Designing a minibinder against a polyketide cyclase family protein

The starting design is a 94-residue helical minibinder that lays its first helix across an Actinomycetota protein of the polyketide cyclase / dehydrase and lipid transport family. All structures and binding outcomes here come from a computer model, and none has been measured in an experiment.

Target sequence: MREISVSTTIDAPPALVWQVLTDTSAYGAWNPFMPVLAGELREGRRLEVRIVPPGSRGMTFRPTVTAAEEARELAWLGRLGLPGLFDGTHSFTLTPRTDGGTELTQREVFRGLLVPLGASMLRRTEAGFAAMNEALKHRAEGLAGRDGRVDATR

Starting binder sequence: DDFDFDFDEDSEDYKDFEEGFSMIVLDYLESAGATVADLVAYLRDNPGDLSDSRKLLVQAFAEAFAENPDVSTFEEIKRPFRQGVRRFLRRLRQ

Structure prediction before any mutation:
């Protein structure tokens, strides 16, 4: 079992971060790691996800949503083939900060026989999480500034 | 029979498994400096706590890759992958 977890502070409220996270049709315009996230973000629904870790050709898979709690958590379970070979639980957690901003945590837990074979891919995926978090931060903060009314003290 | 998985080669399940498995193997061969022989040894030596049916699948992959020692690209890896799944399904019916 391996875990990747990347946290990023964002100067925008959780509702705005959630808007960016769930505006999936826009992903191709800003998301350097996950250019495609398609389908209904509702527990039990199957998504189409394409990821492109740095230096990788990328892959497409179809996980099942396990949580979609507005402004709090989006999560899914992906399995490459049979359970026990290579399973991934992916989550985005939004934690409100006392200054009105958000801490975004992107986390994945990998399980299965094939996980040790993909150690370099997991490192590239961690870099991908960081790149996505930074791009999401940039977009959400840009929208917060453009609205002129997004202020943590309000 | 615990498989919530569609083994039809045209199914989304199969295509996702093929793509993901091929990416993992490619990464192993390129990034770890490993050979197909190293992959075969790993699959043979690490059955772990897998169910009997999953052990059959892993054995089938080991055999298929052993018969294809020269694969090195993403597309070439798909051949022993498909051979392994077919071998597994044949044996599962026994």
């Amino acid at each position: 079992m391996r875990e990747i977890s990347v946290s990023t502070t964002i100067d925008a409220p959780p509702a705005l971060v959630w808007q960016v996270l769930t505006d999936t049709s826009a992903y191709g315009a800003w998301n350097p790691f996950m250019p495609v996230l398609a389908g209904e973000l509702r527990e039990g629904r199957r998504l189409e996800v394409r990821i492109v870790p740095p230096g990788s050709r990328g892959m497409t898979f179809r996980p099942t949503v396990t949580a979609a709690e507005e402004a709090r958590e989006l999560a899914w379970l992906g399995r490459l083939g049979l359970p026990g070979l290579f399973d991934g639980t992916h989550s985005f957690t939004l934690t409100p900060r006392t200054d009105g901003g958000t801490e975004l945590t992107q986390r994945e837990v990998f399980r299965g026989l094939l996980v040790p074979l993909g150690a370099s891919m997991l490192r590239r995926t961690e870099a991908g999480f960081a790149a996505m978090n930074e791009a999401l931060k940039h977009r959400a903060e840009g929208l917060a500034g453009r609205d002129g009314r997004v202020d943590a003290t309000r | 029979d615990d498989f919530d998985f569609d083994f039809d080669e045209d199914s989304e399940d199969y295509k996702d498994f093929e793509e993901g498995f091929s990416m993992i193997v490619l990464d192993y061969l390129e990034s770890a400096g490993a050979t197909v022989a190293d992959l075969v040894a790993y699959l043979r030596d690490n059955p772990g706590d897998l169910s009997d049916s999953r052990k059959l699948l892993v054995q089938a992959f080991a055999e298929a890759f052993a018969e294809n020692p020269d694969v090195s690209t993403f597309e070439e890896i798909k051949r022993p992958f498909r051979q392994g799944v077919r071998r597994f399904l044949r044996r599962l019916r026994q």

Acidic residues early in the binder's first helix face the target's Arg46 and Arg62. Further along, the binder's Phe17, Phe21 and Ile24 meet a hydrophobic surface that includes the target's Leu80, Leu85, Phe86, Leu114, Leu117 and Met121. The binder's opening loop and third helix flank the target loop around Leu82, while its second helix reaches the target's Leu113. Each step makes one swap in the binder and is compared with the best design so far.

1. Phe5, in the binder's opening loop, rests against the target's Gly81 and Leu82. What does Phe5→Val do? It gives a better predicted binder, and the swap is carried forward. Valine keeps only the Gly81 contact, while the binder's Glu19 gains a salt bridge to the target's Arg50. A smaller side chain may let the binder settle more comfortably, though the local contacts do not explain the gain.

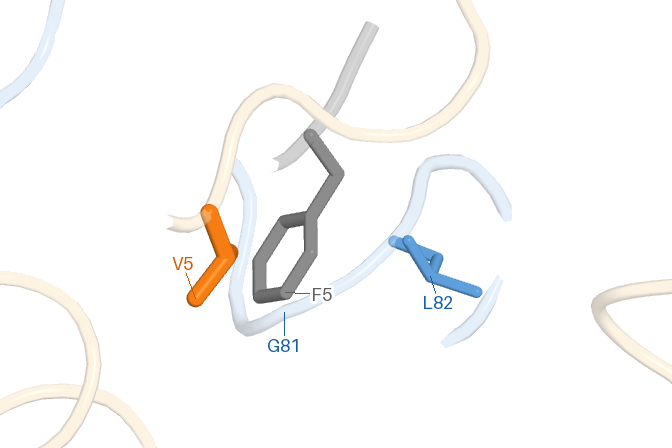
Phe5→Val beside the target's Gly81 and Leu82, with the old side chain in gray, the new one in orange and target residues in blue. In every panel, a dashed line is a polar contact in that particular model; the text follows the consensus of the predictions, so the two can differ.

2. In the first helix, Phe17 lies against the target's Leu80, Gly81 and Leu85. How does Phe17→Asn fare? Predicted binding is sharply reduced. Asparagine touches the target's Gly81 and Leu82 but neither of the original leucines, and the binder's Glu19 loses its polar links. A small amide is probably a poor substitute for a ring on this greasy surface.

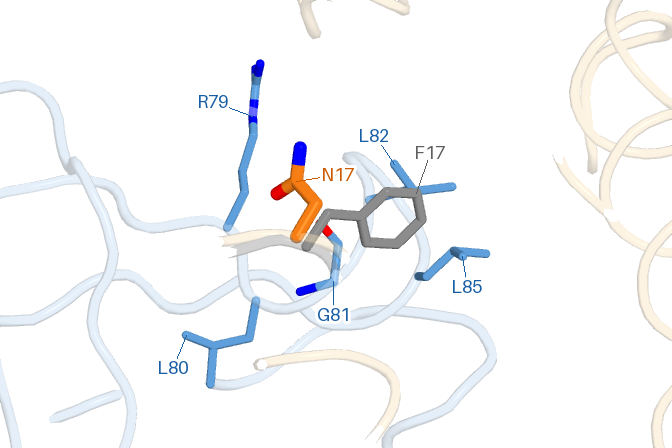
Phe17→Asn with the target's Leu80, Gly81, Leu82 and Leu85.

3. Asp13, also in the first helix, forms a salt bridge with the target's Arg46. Does the extra length of Asp13→Glu matter? Predicted binding is essentially unchanged, and aspartate stays. Glutamate only grazes Arg46, which suggests that this salt bridge contributes little.

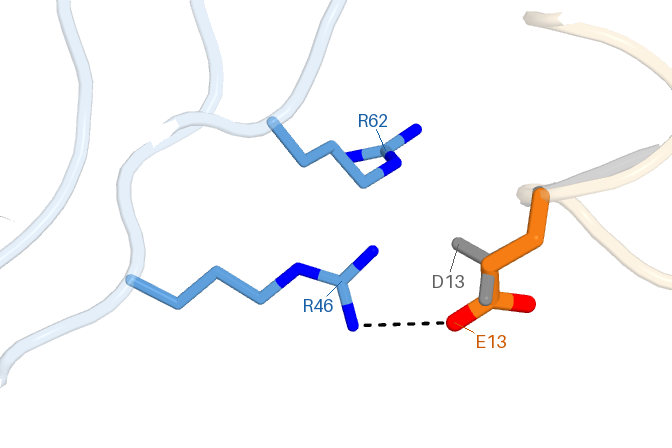
Asp13→Glu near the target's Arg46 and Arg62.

4. From the second helix, Tyr42 contacts the target's Leu113 and Leu117 and hydrogen-bonds to the Leu113 backbone. What follows from Tyr42→Trp? The modelled interaction gets much weaker. Tryptophan adds contacts with the target's Leu114 and Pro116 but gives up the hydrogen bond, and the binder's Asp27 loses its bond to the target's Ser120 backbone. Tyrosine's hydroxyl and narrower ring seem to matter more than extra surface.

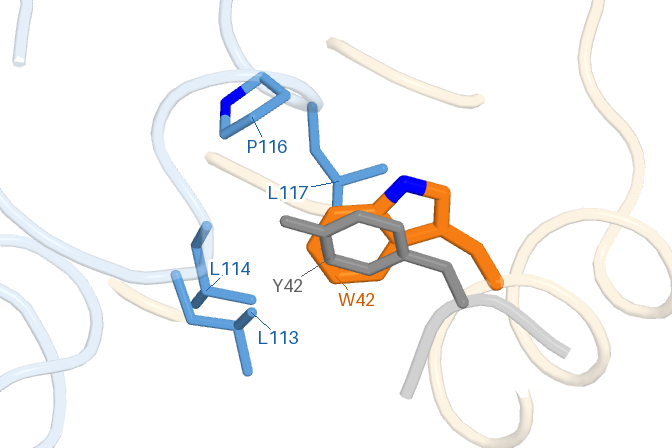
Tyr42→Trp with the target's Leu113, Leu114, Pro116 and Leu117.

5. Asp27, late in the first helix, sits against the target's Ser120 and Met121, hydrogen-bonding to both backbones and to the serine side chain. What is the effect of Asp27→Arg? The swap is predicted to be very damaging. Arginine trades those bonds for one to the target's Gly55 backbone and lies against its Ser56 and Arg124. Repulsion between the two arginines is a likely cause.

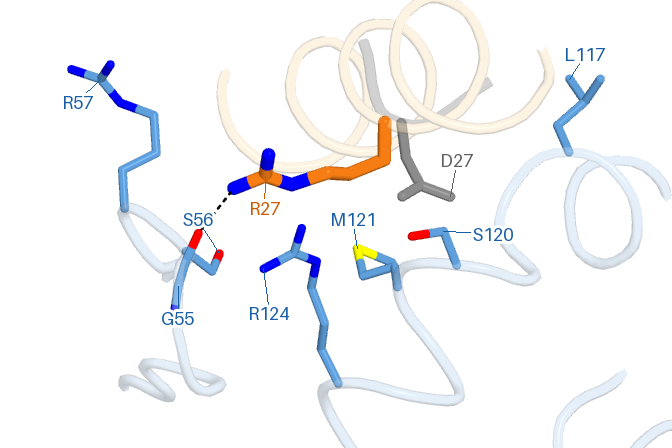
Asp27→Arg among the target's Gly55, Ser56, Ser120, Met121 and Arg124.

6. With Asp27 and its bonds to the target's Ser120 and Met121 back in place, how does Asp27→Leu compare? It is predicted to be tolerated, without displacing the best design so far. Leucine nestles against the target's Met121 and Arg124, and the binder's Met23 gains contacts nearby. Packing can apparently replace the hydrogen bonds, so arginine's trouble was more likely its charge or length.

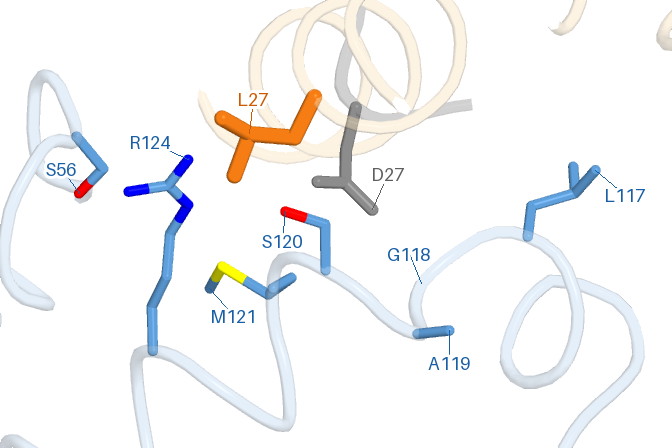
Asp27→Leu with the target's Ser120, Met121 and Arg124.

7. Ile24, in the first helix, fits among the target's Phe86, Leu114, Leu117 and Met121. What does Ile24→Tyr bring? The result is a far poorer predicted binder. Tyrosine keeps Phe86 and Met121 and reaches the target's Gly118, but loses both leucines, while the binder's Glu19 and Asp27 each lose a polar link. The long ring probably fits this hollow badly and shifts the helix.

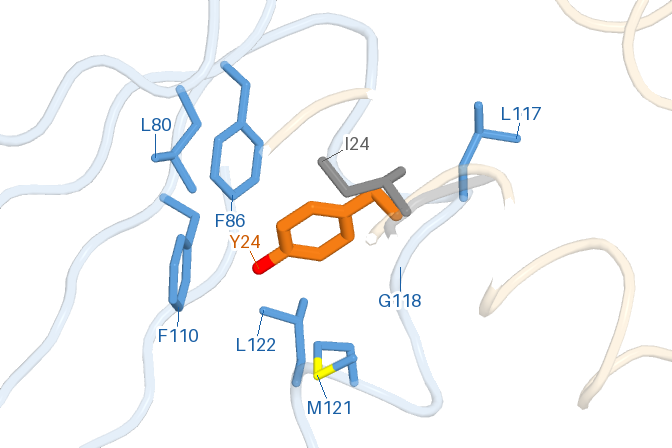
Ile24→Tyr with the target's Phe86, Leu117, Gly118 and Met121.

8. One turn earlier, Phe21 leans on the target's Leu114. What happens with Phe21→His? The swap is predicted to weaken binding greatly. The binder adopts a different pose, in which histidine only brushes the target's Arg62 and Leu80. The hydrophobic ring may help hold the original arrangement in a way the more polar one cannot.

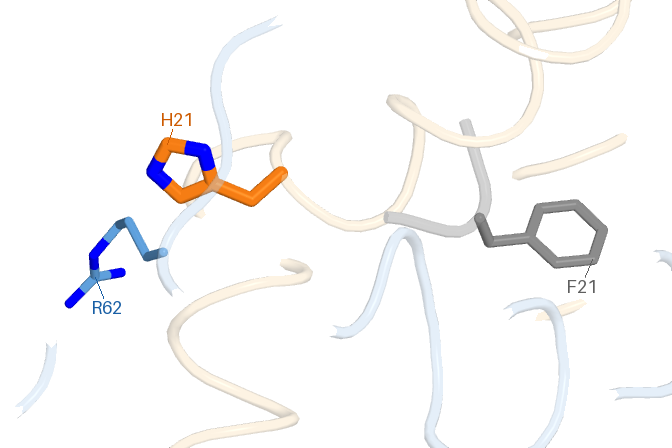
Phe21→His and the target's Arg62, with the two binder models overlaid.

9. Glu12, near the start of the first helix, lies along the target's Arg62 and forms a salt bridge with it. Where does Glu12→Leu lead? Predicted binding stays about level, and glutamate is retained. Leucine still lies along the arginine. The charge seems dispensable, perhaps because the binder's Asp16 also pairs with Arg62.

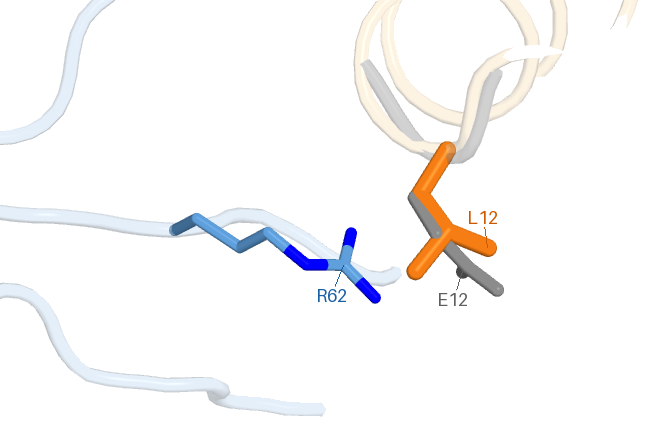
Glu12→Leu beside the target's Arg62.

10. Starting again from Glu12 paired with the target's Arg62, what about Glu12→Phe? This time the modelled interaction gets far weaker. Phenylalanine leaves Arg62 for the target's Gly81 and Leu82, and contacts shift elsewhere, including the loss of a backbone hydrogen bond from the binder's Asp27 to the target's Ser120. Since leucine managed without the charge, the ring's bulk is the likelier problem.

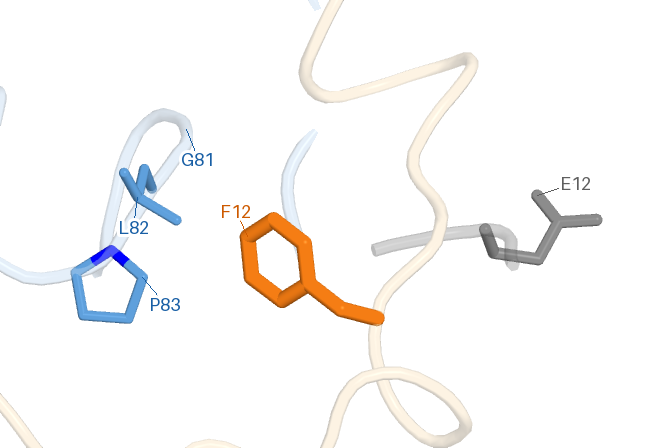
Glu12→Phe with the target's Gly81, Leu82 and Pro83, the two binder models overlaid.

11. Glu19, midway along the first helix, pairs with the target's Arg50, touches its Met59 and hydrogen-bonds to its Thr60 backbone. How does Glu19→Thr turn out? Predicted binding is about the same, so the swap is not kept. Threonine merely skims the target's Gly58, which the binder's Met23 now also contacts. Glutamate's links may be worth little because water competes well for such polar groups.

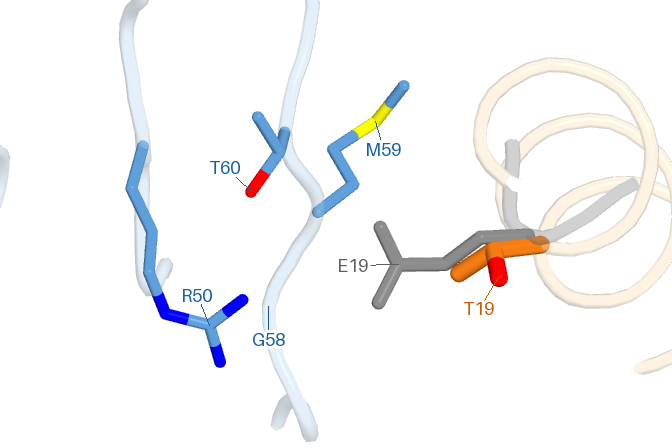
Glu19→Thr with the target's Arg50, Gly58, Met59 and Thr60.

12. Leu43, in the second helix, makes only a glancing contact with the target's Leu114. Does Leu43→Val make a difference? Predicted binding is reduced. Valine has no consistent contact with the target, but so small a loss hardly explains the result. Leucine may support the binder's own fold, and valine is less suited to helices.

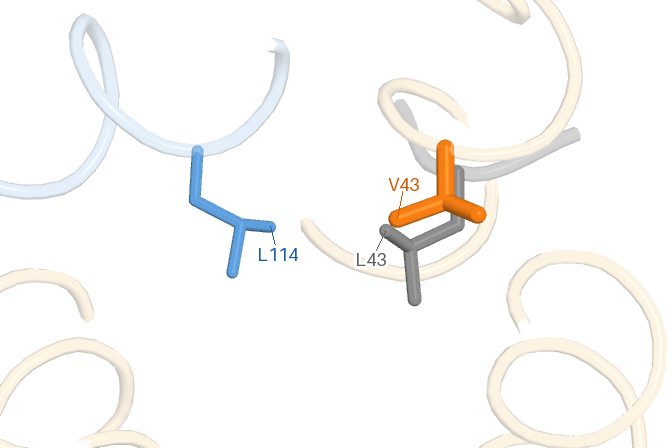
Leu43→Val near the target's Leu114.

13. Asp16, in the first helix, touches the target's Thr60 and forms a salt bridge with its Arg62. What comes of Asp16→Glu? The swap is predicted to be neutral, and aspartate remains. Glutamate keeps the bridge, touches the target's Phe61 and bonds to the Arg62 backbone. The binder's Asp13 replaces Glu12 as another partner for Arg62, while Glu19 lets go of the target's Arg50. These gains and losses appear to cancel.

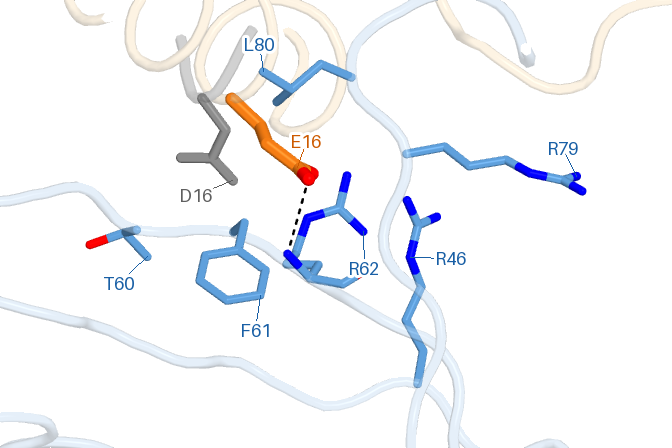
Asp16→Glu with the target's Thr60, Phe61 and Arg62.

14. Back at Glu12 and its salt bridge to the target's Arg62, what does Glu12→Thr do? It is predicted to be tolerated, but is not adopted. Threonine still touches Arg62, supporting the idea that a modest uncharged side chain is enough here.

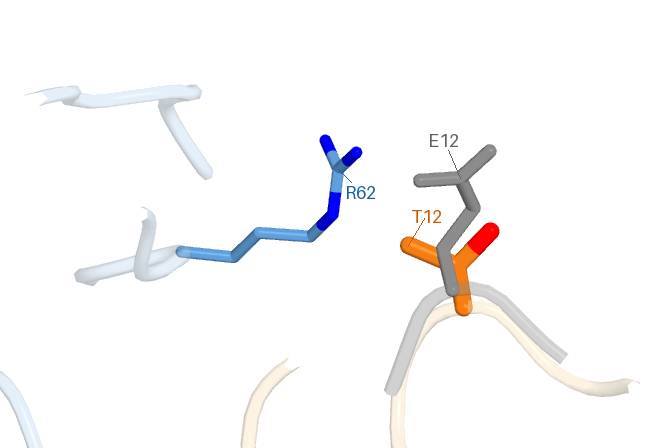
Glu12→Thr next to the target's Arg62.

15. In the best design so far, Arg54 of the binder's third helix rests on the target's Leu82. How does Arg54→Thr fare? It is predicted to strengthen binding, and joins Val5 in the best design so far. Threonine contacts the target's Leu82 and Leu85 and hydrogen-bonds to its Pro83 backbone. Elsewhere, the binder's Tyr28 gains a backbone-to-backbone bond with the target's Leu117, while Asp27 loses its bond to the target's Ser120 side chain. A short residue with both a methyl and a hydroxyl probably suits this loop of leucines and exposed backbone.

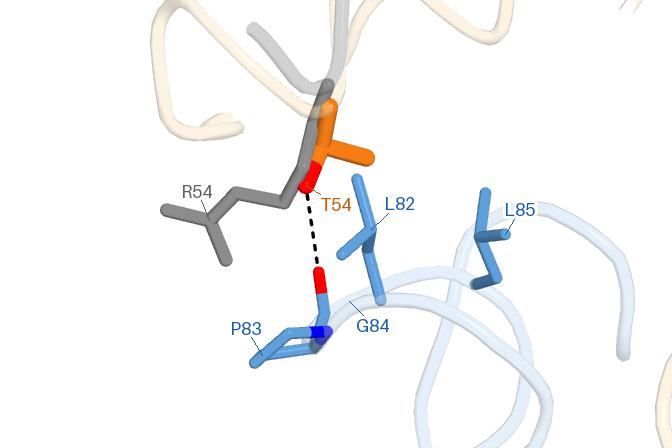
Arg54→Thr with the target's Leu82, Pro83, Gly84 and Leu85.

16. With Thr54 in place, Glu12 still pairs with the target's Arg62. What does Glu12→Leu do in this setting? Predicted binding is again unchanged, and glutamate stays. Leucine keeps contact with Arg62, another sign that this salt bridge is optional.

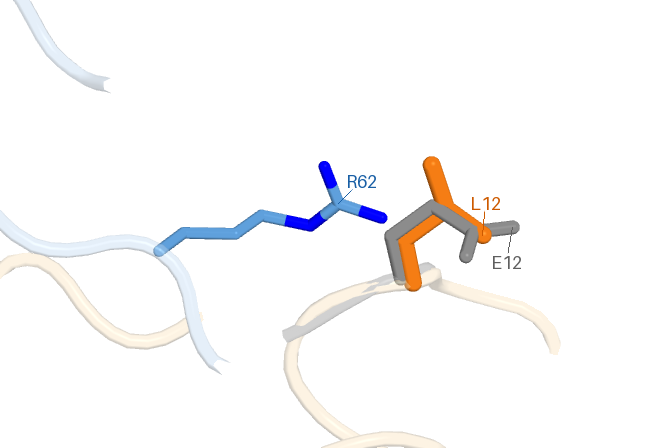
Glu12→Leu alongside the target's Arg62.

17. Leu57, in the binder's third helix, sits against the target's Leu82. What is the result of Leu57→Gln? It makes a much poorer predicted binder. The model cannot place the binder with confidence, so no new contacts can be trusted. A polar amide may disrupt the hydrophobic packing around Leu82, or the binder's own core.

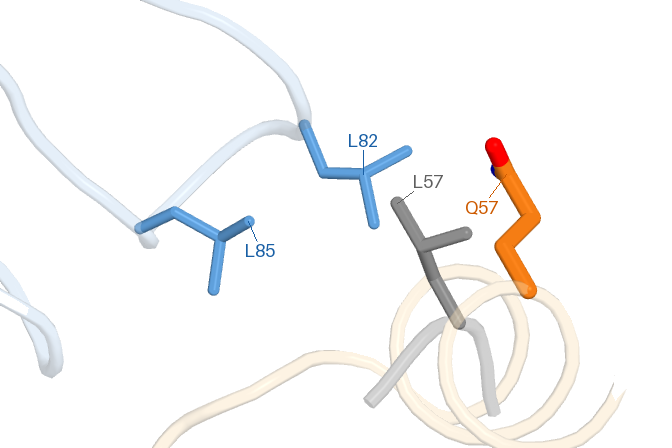
Leu57→Gln with the target's Leu82 and Leu85.

The best design overall carries Phe5→Val/Arg54→Thr. It is a far better predicted binder than the starting design, and its interface is modelled with confidence.

Final binder sequence: DDFDVDFDEDSEDYKDFEEGFSMIVLDYLESAGATVADLVAYLRDNPGDLSDSTKLLVQAFAEAFAENPDVSTFEEIKRPFRQGVRRFLRRLRQ

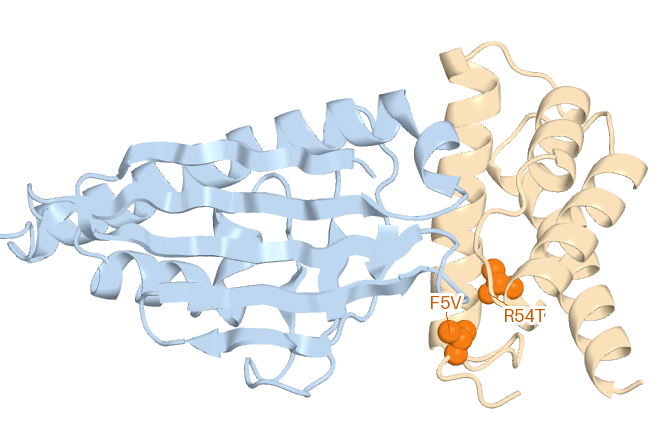
The whole final complex, with the target in pale blue, the binder in pale orange and the side chains of Val5 and Thr54 as orange spheres.

What does this target want from a binder? The predictions favor well-fitted hydrophobic side chains over two neighboring surfaces. On the target's loop from Leu80 to Leu85, they favor the binder's Phe17 and Leu57, together with compact residues: valine at 5, and threonine at 54, where it can bond to the loop's backbone. Around the target's Leu113, Leu114, Leu117 and Met121, they favor the binder's Phe21, Ile24 and hydrogen-bonding Tyr42, with leucine preferred to valine at 43.

The binder's acidic positions allow more freedom when changed one at a time. Predicted binding holds with leucine or threonine at 12, glutamate at 13 or 16, threonine at 19 and leucine at 27. The predictions argue against polar replacements at binder positions 17, 21 and 57, bulky rings at 12 and 24, tryptophan at 42, and arginine at 27, close to the target's own Arg124.